Designing a nanobody against barstar

The target was barstar, the RNase (barnase) inhibitor, from Actinomadura coerulea.

Target sequence: MTSPPHWLTLTSDPVPGAVDGHACRTRAAFFHEAARALDLPDYFGHNWDALLDCLRDLDQPALTVARADELLAEEDPRDLAILLEILAEREVPTTFAAAPERMPVLRTRLAAALP

Starting nanobody, numbered sequentially along the chain: QVQLVESGGGLVQAGGSLRLSCAASGRGFSTYSFGWFRQAQGKEREFVATISSSGGRTYYTNSVKGRFTISRDDATNTVYLQMNSLKPEDTAIYYCAASYNDDPVTIKGGSNLAYWGQGTQVTVSS

Folding the sequences together gives this model.
Amino acid sequence: MTSPPHWLTLTSDPVPGAVDGHACRTRAAFFHEAARALDLPDYFGHNWDALLDCLRDLDQPALTVARADELLAEEDPRDLAILLEILAEREVPTTFAAAPERMPVLRTRLAAALP
Amino acid sequence: QVQLVESGGGLVQAGGSLRLSCAASGRGFSTYSFGWFRQAQGKEREFVATISSSGGRTYYTNSVKGRFTISRDDATNTVYLQMNSLKPEDTAIYYCAASYNDDPVTIKGGSNLAYWGQGTQVTVSS
């Protein structure tokens, strides 16, 4: 990946109030944390289609992930690709944070997951 | 994201056959499961059939089992619904939908699938 898309920011700076990628190594855990962080409605179905539907209805959604190198790391790499495609549809402003020593891992995963 | 366009609908006599096509444009066809849904005038949209992202699993509503066959061709990015032994109650607008989920229970629910086509009319005369 030569550069991330304009809606995606990578940083090694602290990101307060973020979804913690360490707590979101699985799909199920990510959906629980995303529901809280994005204030998703009670009827959110905890699946990728439902997340896309909710993001379409939100006013100015944004997502910040700390330890993003660990996000969905226990899942098939296709899950990270699906998440990025969903965020790209509305160009949801997204920040992925990782420690400097973990940034190469994050960038490698993003290169494989982005088109 | 994917754009879906259905075709192949039309008027057919009871007992006849039609083959619907759903052309997908965009990236990631092999990532999606697909479903066919239908909506008769005055009724809610109902599930008809689904095919998994690998193509290895298919699922049908009871009223179409043995008559309808869903298939996918990843080389042409097209999903099909072969409809045989058509009955007047099959009259509806047929919609193709794409889902990131492979779970047929989630797909059967139908309300939150990622992408939808605009539909094609099927009319079965008695």

Every structure and binding effect described here was a computer prediction, and none was measured.

Step 1. The starting nanobody, which served as the first reference, received two mutations: tyrosine 32 to arginine in CDR1 and leucine 113 to phenylalanine in CDR3. Tyr32 had hydrogen-bonded to the target's Glu85, and Leu113 had grazed its Asp49. The modelled interaction got much weaker. No reliable binding geometry emerged, so although arginine can pair with glutamate, there was no evidence that it did so here.

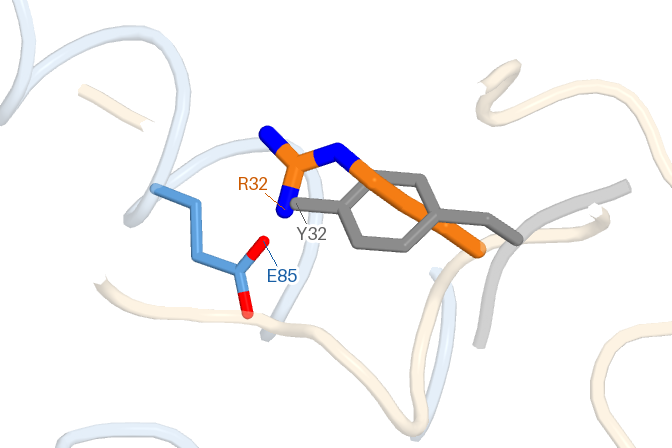
Tyrosine 32 to arginine near the target's Glu85, with the old side chain gray, the new one orange and target residues blue. The close-ups each come from a single predicted structure, whose polar contacts are dashed; the text counts only contacts that most of the models share.

Step 2. The mutations were tyrosine 32 to asparagine and, in CDR3, asparagine 101 to arginine and alanine 114 to leucine. Tyr32 had bonded to barstar's Glu85, Asn101 to its Asn47 and Asp49, and the backbone of Ala114 to its Arg56. By the score, this variant was far inferior, and it could not be placed with confidence. The larger side chains at 101 and 114 may have crowded sites suited to small ones.

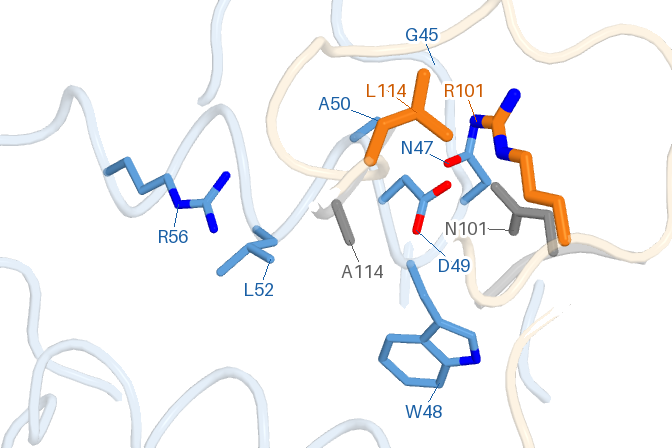
Asparagine 101 to arginine and alanine 114 to leucine, overlaid on the earlier pose near the target's Asn47, Asp49 and Arg56.

Step 3. Three CDR3 residues changed: asparagine 112 to arginine, leucine 113 to histidine and tyrosine 115 to glutamine. On the target, Asn112 had rested against Asp53, Leu113 had brushed Asp49, and Tyr115 had covered Leu52 while hydrogen-bonding to Glu89. A much weaker modelled interaction resulted. Arg112 hardly reached Asp53, though His113 bonded to it and Gln115 to barstar's Arg56. The nanobody's Ser53 and Asp102 also engaged the target's Arg78. These polar gains apparently could not repay the loss of both Tyr115 contacts and of the bonds from the nanobody's Gln1 and Tyr32 to Glu85.

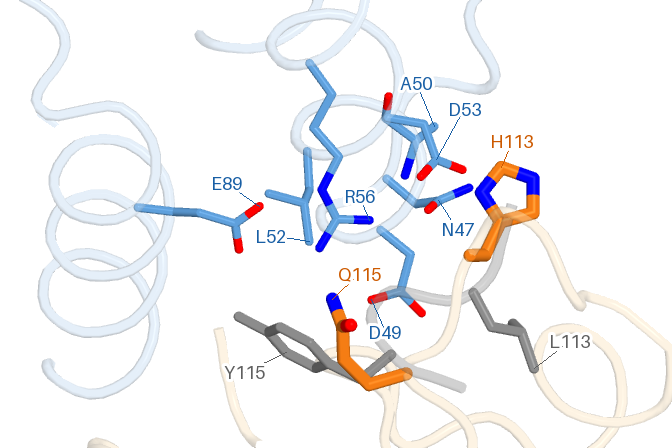
Tyrosine 115 to glutamine and leucine 113 to histidine, with the target's Leu52, Asp53, Arg56 and Glu89.

Step 4. Arginine 27 to serine, in CDR1, was paired with tyrosine 115 to serine. Arg27 had lightly touched the target's Glu85 and Pro115, while Tyr115 had met its Leu52 and Glu89. The pair proved far inferior by the score and left the binding mode uncertain. Serine was probably too short to stand in for the tyrosine, though the loss of Arg27 may also have mattered.

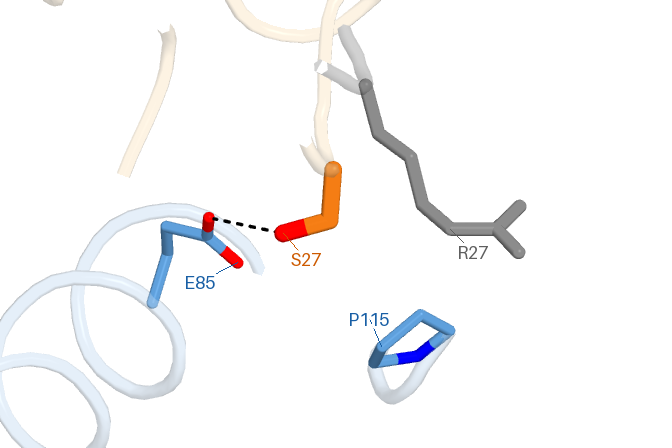
Arginine 27 to serine beside the target's Glu85 and Pro115.

Step 5. Next came threonine 106 to asparagine and alanine 114 to tyrosine, both in CDR3. Thr106 had skimmed barstar's Asn47, and the Ala114 backbone had bonded to its Arg56. The modelled interaction weakened greatly, with no dependable placement. As in step 2, bulk at 114 may have prevented the close approach that a backbone hydrogen bond needs.

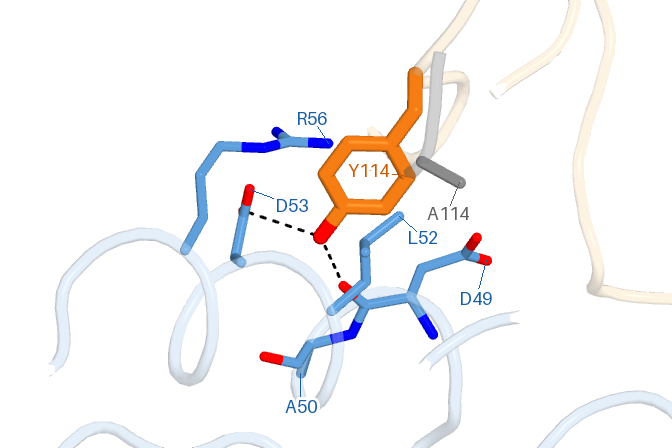
Alanine 114 to tyrosine among the target's Asp49, Leu52, Asp53 and Arg56.

Step 6. This step combined threonine 31 to leucine in CDR1 with tyrosine 100 to phenylalanine and leucine 113 to isoleucine in CDR3. Thr31 had touched the target's Ile82, and Leu113 had grazed Asp49. Tyr100 had sat against Trp48, Ile82, Glu85 and Ile86, hydrogen-bonding to Glu85 and, through its backbone, to Asp49. The modelled interaction became much stronger, and this design became the reference. Leu31 spread across Ala81, Ile82 and Glu85, Phe100 kept the ring's packing, and Ile113 stayed marginal. Barstar's Arg78 bonded to the backbones at 31 and 100 and to the nanobody's Ser53 and Asp102. Fuller nonpolar coverage of these helices plausibly outweighed the lost Glu85 bonds from positions 32 and 100, but no single mutation could be credited.

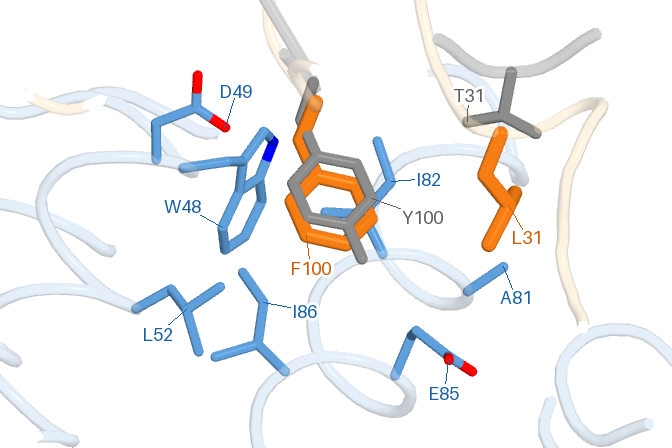
Tyrosine 100 to phenylalanine and threonine 31 to leucine, with the target's Trp48, Ala81, Ile82, Glu85 and Ile86.

Step 7. The mutations were phenylalanine 100 to lysine and threonine 106 to serine. Phe100 had occupied the target's patch around Trp48, Ile82 and Ile86, whereas Thr106 had only just reached Asn47. The variant scored as far inferior to the reference, and its position on barstar was unresolved. The likelier cause was a flexible, charged lysine replacing a ring on a largely hydrophobic surface.

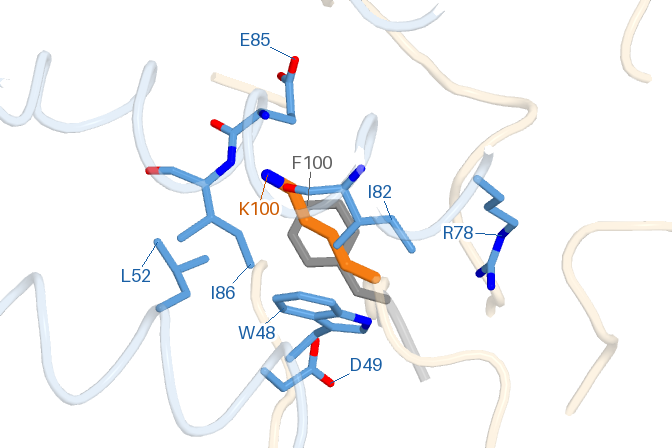
Phenylalanine 100 to lysine, overlaid on the earlier pose near the target's Trp48, Ile82, Glu85 and Ile86.

Step 8. Phenylalanine 100 to threonine was tried with asparagine 101 to tryptophan. Beside the patch covered by Phe100, Asn101 had hydrogen-bonded to barstar's Asn47, Asp49 and Trp48 backbone. The modelled interaction was far weaker, and no trustworthy complex formed. Threonine presumably underfilled the patch, while tryptophan could not reproduce the bonds of a compact amide.

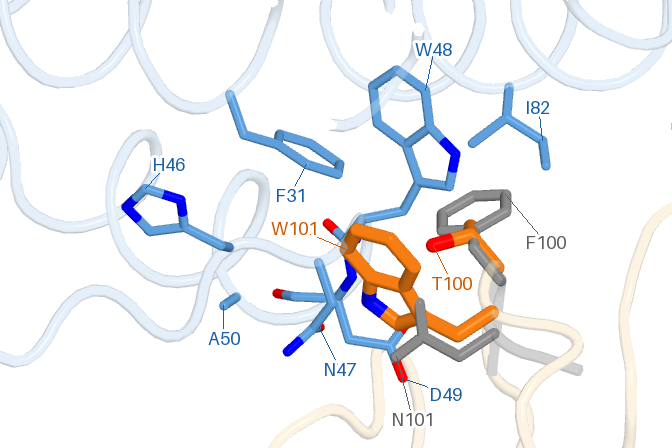
Phenylalanine 100 to threonine and asparagine 101 to tryptophan, overlaid on the earlier pose near the target's Asn47, Trp48, Asp49 and Ile82.

Step 9. Two CDR3 mutations followed, threonine 106 to tyrosine and glycine 109 to proline. Thr106 had brushed the target's Asn47, and Gly109 had made no lasting contact. The result was superior by the score and became the reference. Neither new residue touched barstar consistently, so contacts did not explain the gain. Proline restricts the backbone and may have steadied the loop.

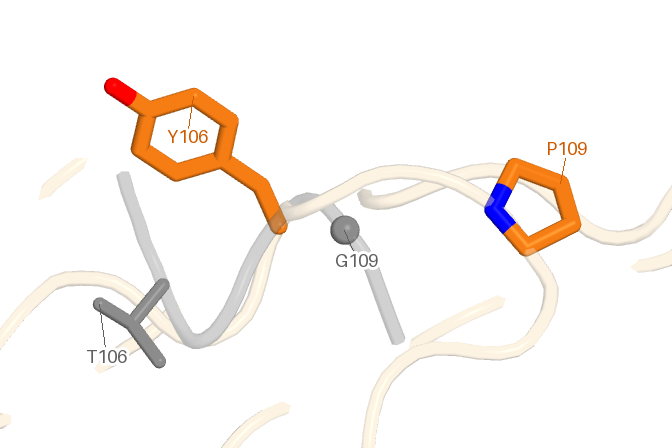
Threonine 106 to tyrosine and glycine 109 to proline, with the old binder overlaid on the new pose and no target residue near enough to draw.

Step 10. Isoleucine 113 to valine accompanied tyrosine 115 to phenylalanine. Ile113 had grazed barstar's Asp49, and Tyr115 had lain against Leu52 and Glu89, hydrogen-bonding to the latter. The modelled interaction got markedly weaker. Val113 still grazed Asp49 and Phe115 kept Leu52, but Glu89 was released. The nanobody's Gln1 also lost its bond to Glu85, and Asn101 its hold on Asn47. This suggested that the hydroxyl at 115 helped to anchor the interface.

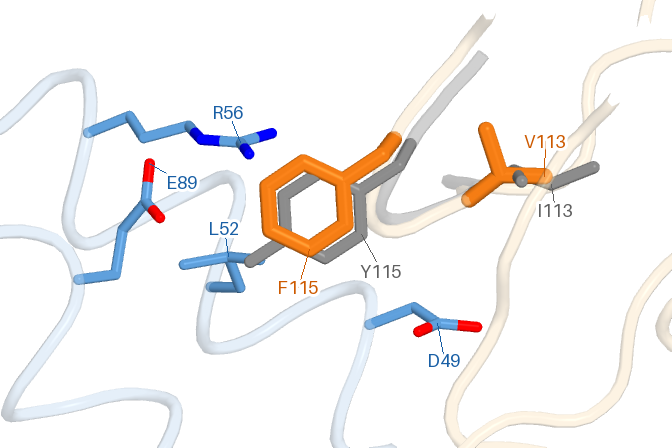
Tyrosine 115 to phenylalanine and isoleucine 113 to valine, with the target's Asp49, Leu52 and Glu89.

Step 11. This variant carried asparagine 101 to phenylalanine and isoleucine 113 to leucine. Asn101 had bonded to the target's Asn47, Trp48 and Asp49, and Ile113 had lain at the edge of Asp49. By the score it was greatly inferior, with no convincing binding mode. A phenyl ring offers none of the amide's hydrogen bonds and, like arginine and tryptophan earlier, may have been too large for this polar site.

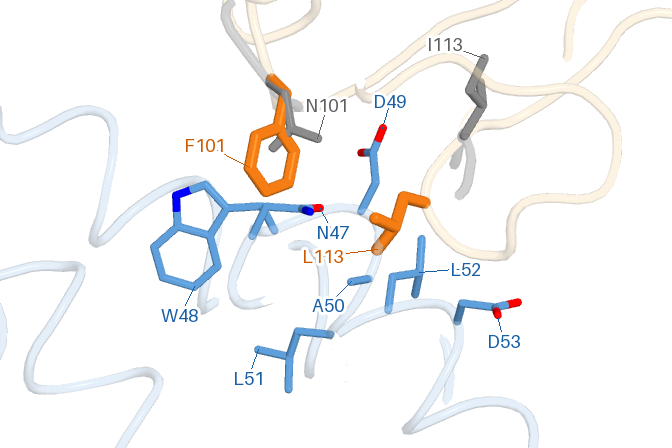
Asparagine 101 to phenylalanine and isoleucine 113 to leucine, overlaid on the earlier pose near the target's Asn47, Trp48 and Asp49.

Step 12. The mutations were leucine 31 to phenylalanine, aspartate 102 to asparagine in CDR3 and isoleucine 113 to leucine. On barstar, Leu31 had covered Ala81, Ile82 and Glu85, Asp102 had formed a salt bridge with Arg78, and Ile113 had skimmed Asp49. The modelled interaction weakened sharply, and the nanobody could not be positioned reliably. A rigid ring at 31 may have fitted poorly, and neutral asparagine could not preserve the salt bridge.

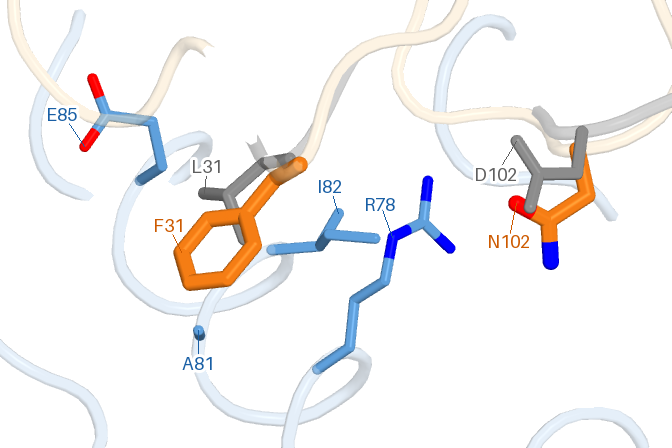
Leucine 31 to phenylalanine and aspartate 102 to asparagine, overlaid on the earlier pose near the target's Arg78, Ala81, Ile82 and Glu85.

Step 13. Serine 30 to arginine, in CDR1, was combined with asparagine 112 to isoleucine. Ser30 had scarcely touched the target's Arg78, while Asn112 had contacted Asp49, Ala50 and Asp53, with a hydrogen bond to the last. The modelled interaction grew stronger, and the variant took over as the reference. Arg30 remained peripheral and Ile112 leaned on Asp53 alone, but the nanobody's Ala114 gained a backbone bond to Asp49. The branched isoleucine may have settled this stretch of CDR3 in a better position.

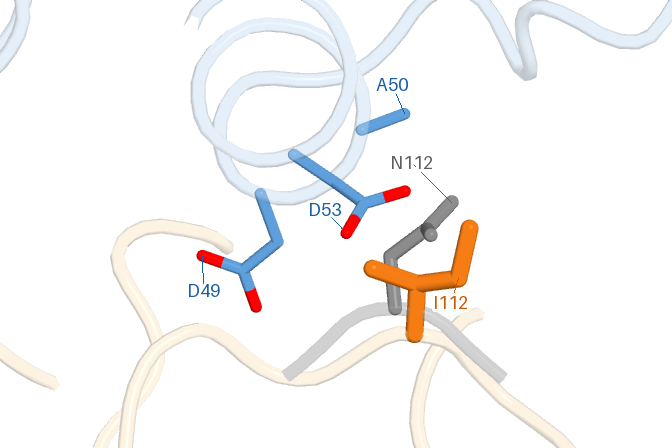
Asparagine 112 to isoleucine beside the target's Asp49, Ala50 and Asp53.

Step 14. Both mutations lay in CDR3: serine 99 to asparagine and tyrosine 106 to arginine. Ser99 had hydrogen-bonded to barstar's Asp49, and Tyr106 by now rested against its Asn47. The outcome was far inferior by the score. Asn99 touched Asp49 without bonding, Arg106 made no stable contact, and the nanobody's Asn101 lost its bond to Asn47. Its Tyr32 regained the bond to Glu85, but Gln1 and Arg27 lost packing against the target. The longer residue at 99 or the missing ring at 106 may have displaced the loop.

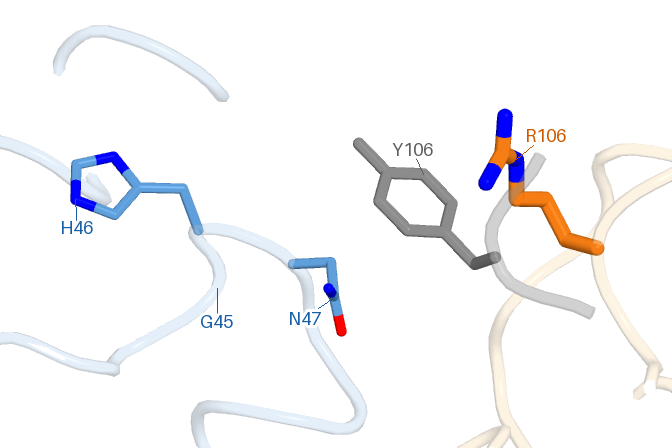
Tyrosine 106 to arginine near the target's Gly45, His46 and Asn47.

Step 15. Tyrosine 106 to isoleucine was made alongside isoleucine 113 to leucine. Tyr106 had leaned on the target's Asn47, and Ile113 had lightly met Asp49. The modelled interaction got weaker. Ile106 had no consistent contact, Leu113 stayed marginal, and the nanobody's Ala114 lost its backbone bond to Asp49. Isoleucine may have lacked the reach of tyrosine, or the change at 113 may have shifted the neighbouring backbone.

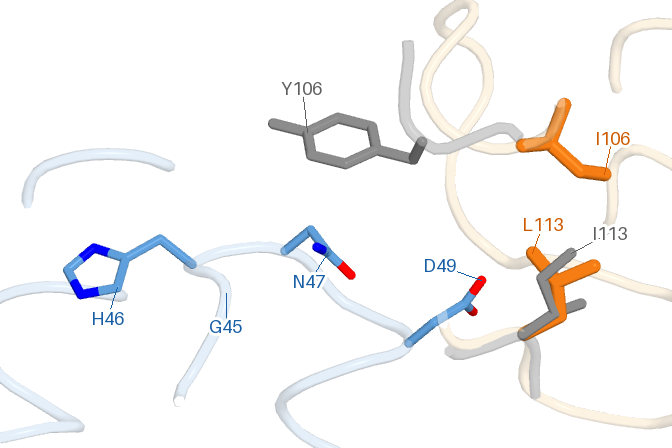
Tyrosine 106 to isoleucine and isoleucine 113 to leucine, with the target's His46, Asn47 and Asp49.

Step 16. The mutations were arginine 27 to valine and phenylalanine 100 to histidine. In the reference, Arg27 had touched barstar's Pro115 and formed a salt bridge with Glu85, while Phe100 had covered Trp48, Ile82, Glu85 and Ile86. The score placed this variant far below the reference, and its binding geometry was uncertain. Valine removed the charge, and histidine's smaller, polar ring probably suited the hydrophobic patch less well.

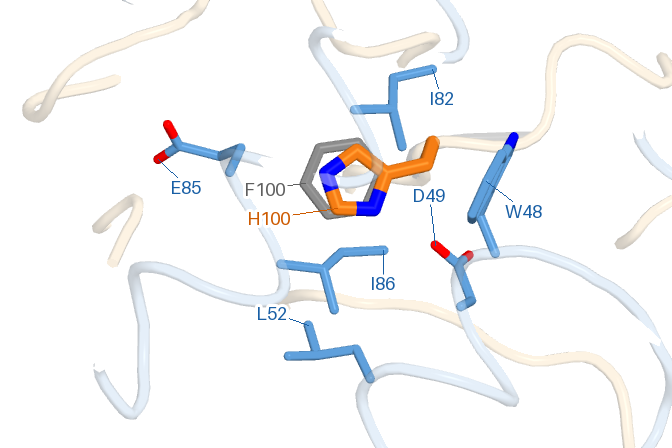
Phenylalanine 100 to histidine, overlaid on the earlier pose near the target's Trp48, Ile82, Glu85 and Ile86.

The best design was that of step 13, which carried Arg30, Leu31, Phe100, Tyr106, Pro109, Ile112 and Ile113. It was far superior to the starting nanobody by the score, and its interface was predicted with confidence.

Final sequence: QVQLVESGGGLVQAGGSLRLSCAASGRGFRLYSFGWFRQAQGKEREFVATISSSGGRTYYTNSVKGRFTISRDDATNTVYLQMNSLKPEDTAIYYCAASFNDDPVYIKPGSIIAYWGQGTQVTVSS

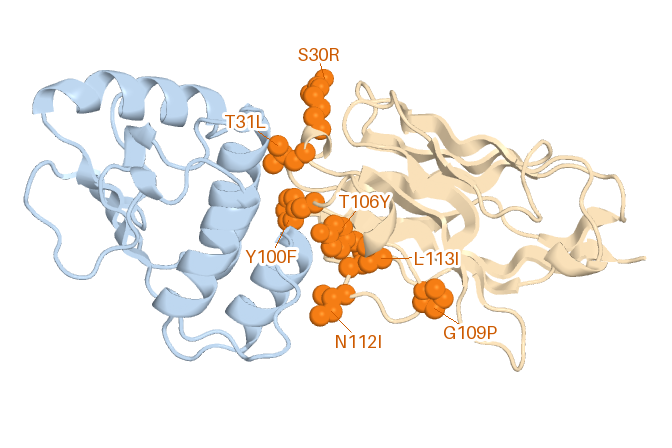
The final complex, with barstar pale blue, the nanobody pale orange and the side chains that differ from the start as orange spheres.

Because mutations always came in groups, the preferences at single positions remained inferences. The predictions favored nonpolar coverage of barstar's Trp48, Ala81, Ile82 and Ile86, supplied by the nanobody's Phe100 and Leu31. Beside that patch they favored small polar side chains, with Ser99 bonding to the target's Asp49 and Asn101 to its Asn47 and Trp48 backbone. They also favored a small Ala114, whose backbone reached barstar's Asp49 and Arg56, and Tyr115, with its ring on Leu52 and its hydroxyl available to Glu89.

Around this core, the favored design set the nanobody's Arg27 and Gln1 backbone against the target's Glu85, Ser53 against Arg78, Tyr106 against Asn47 and Ile112 against Asp53, with Pro109 possibly stiffening the loop. The predictions argued against lysine, threonine or histidine at nanobody position 100, larger side chains at 99, 101 or 114, and giving up Arg27 or the hydroxyl of Tyr115.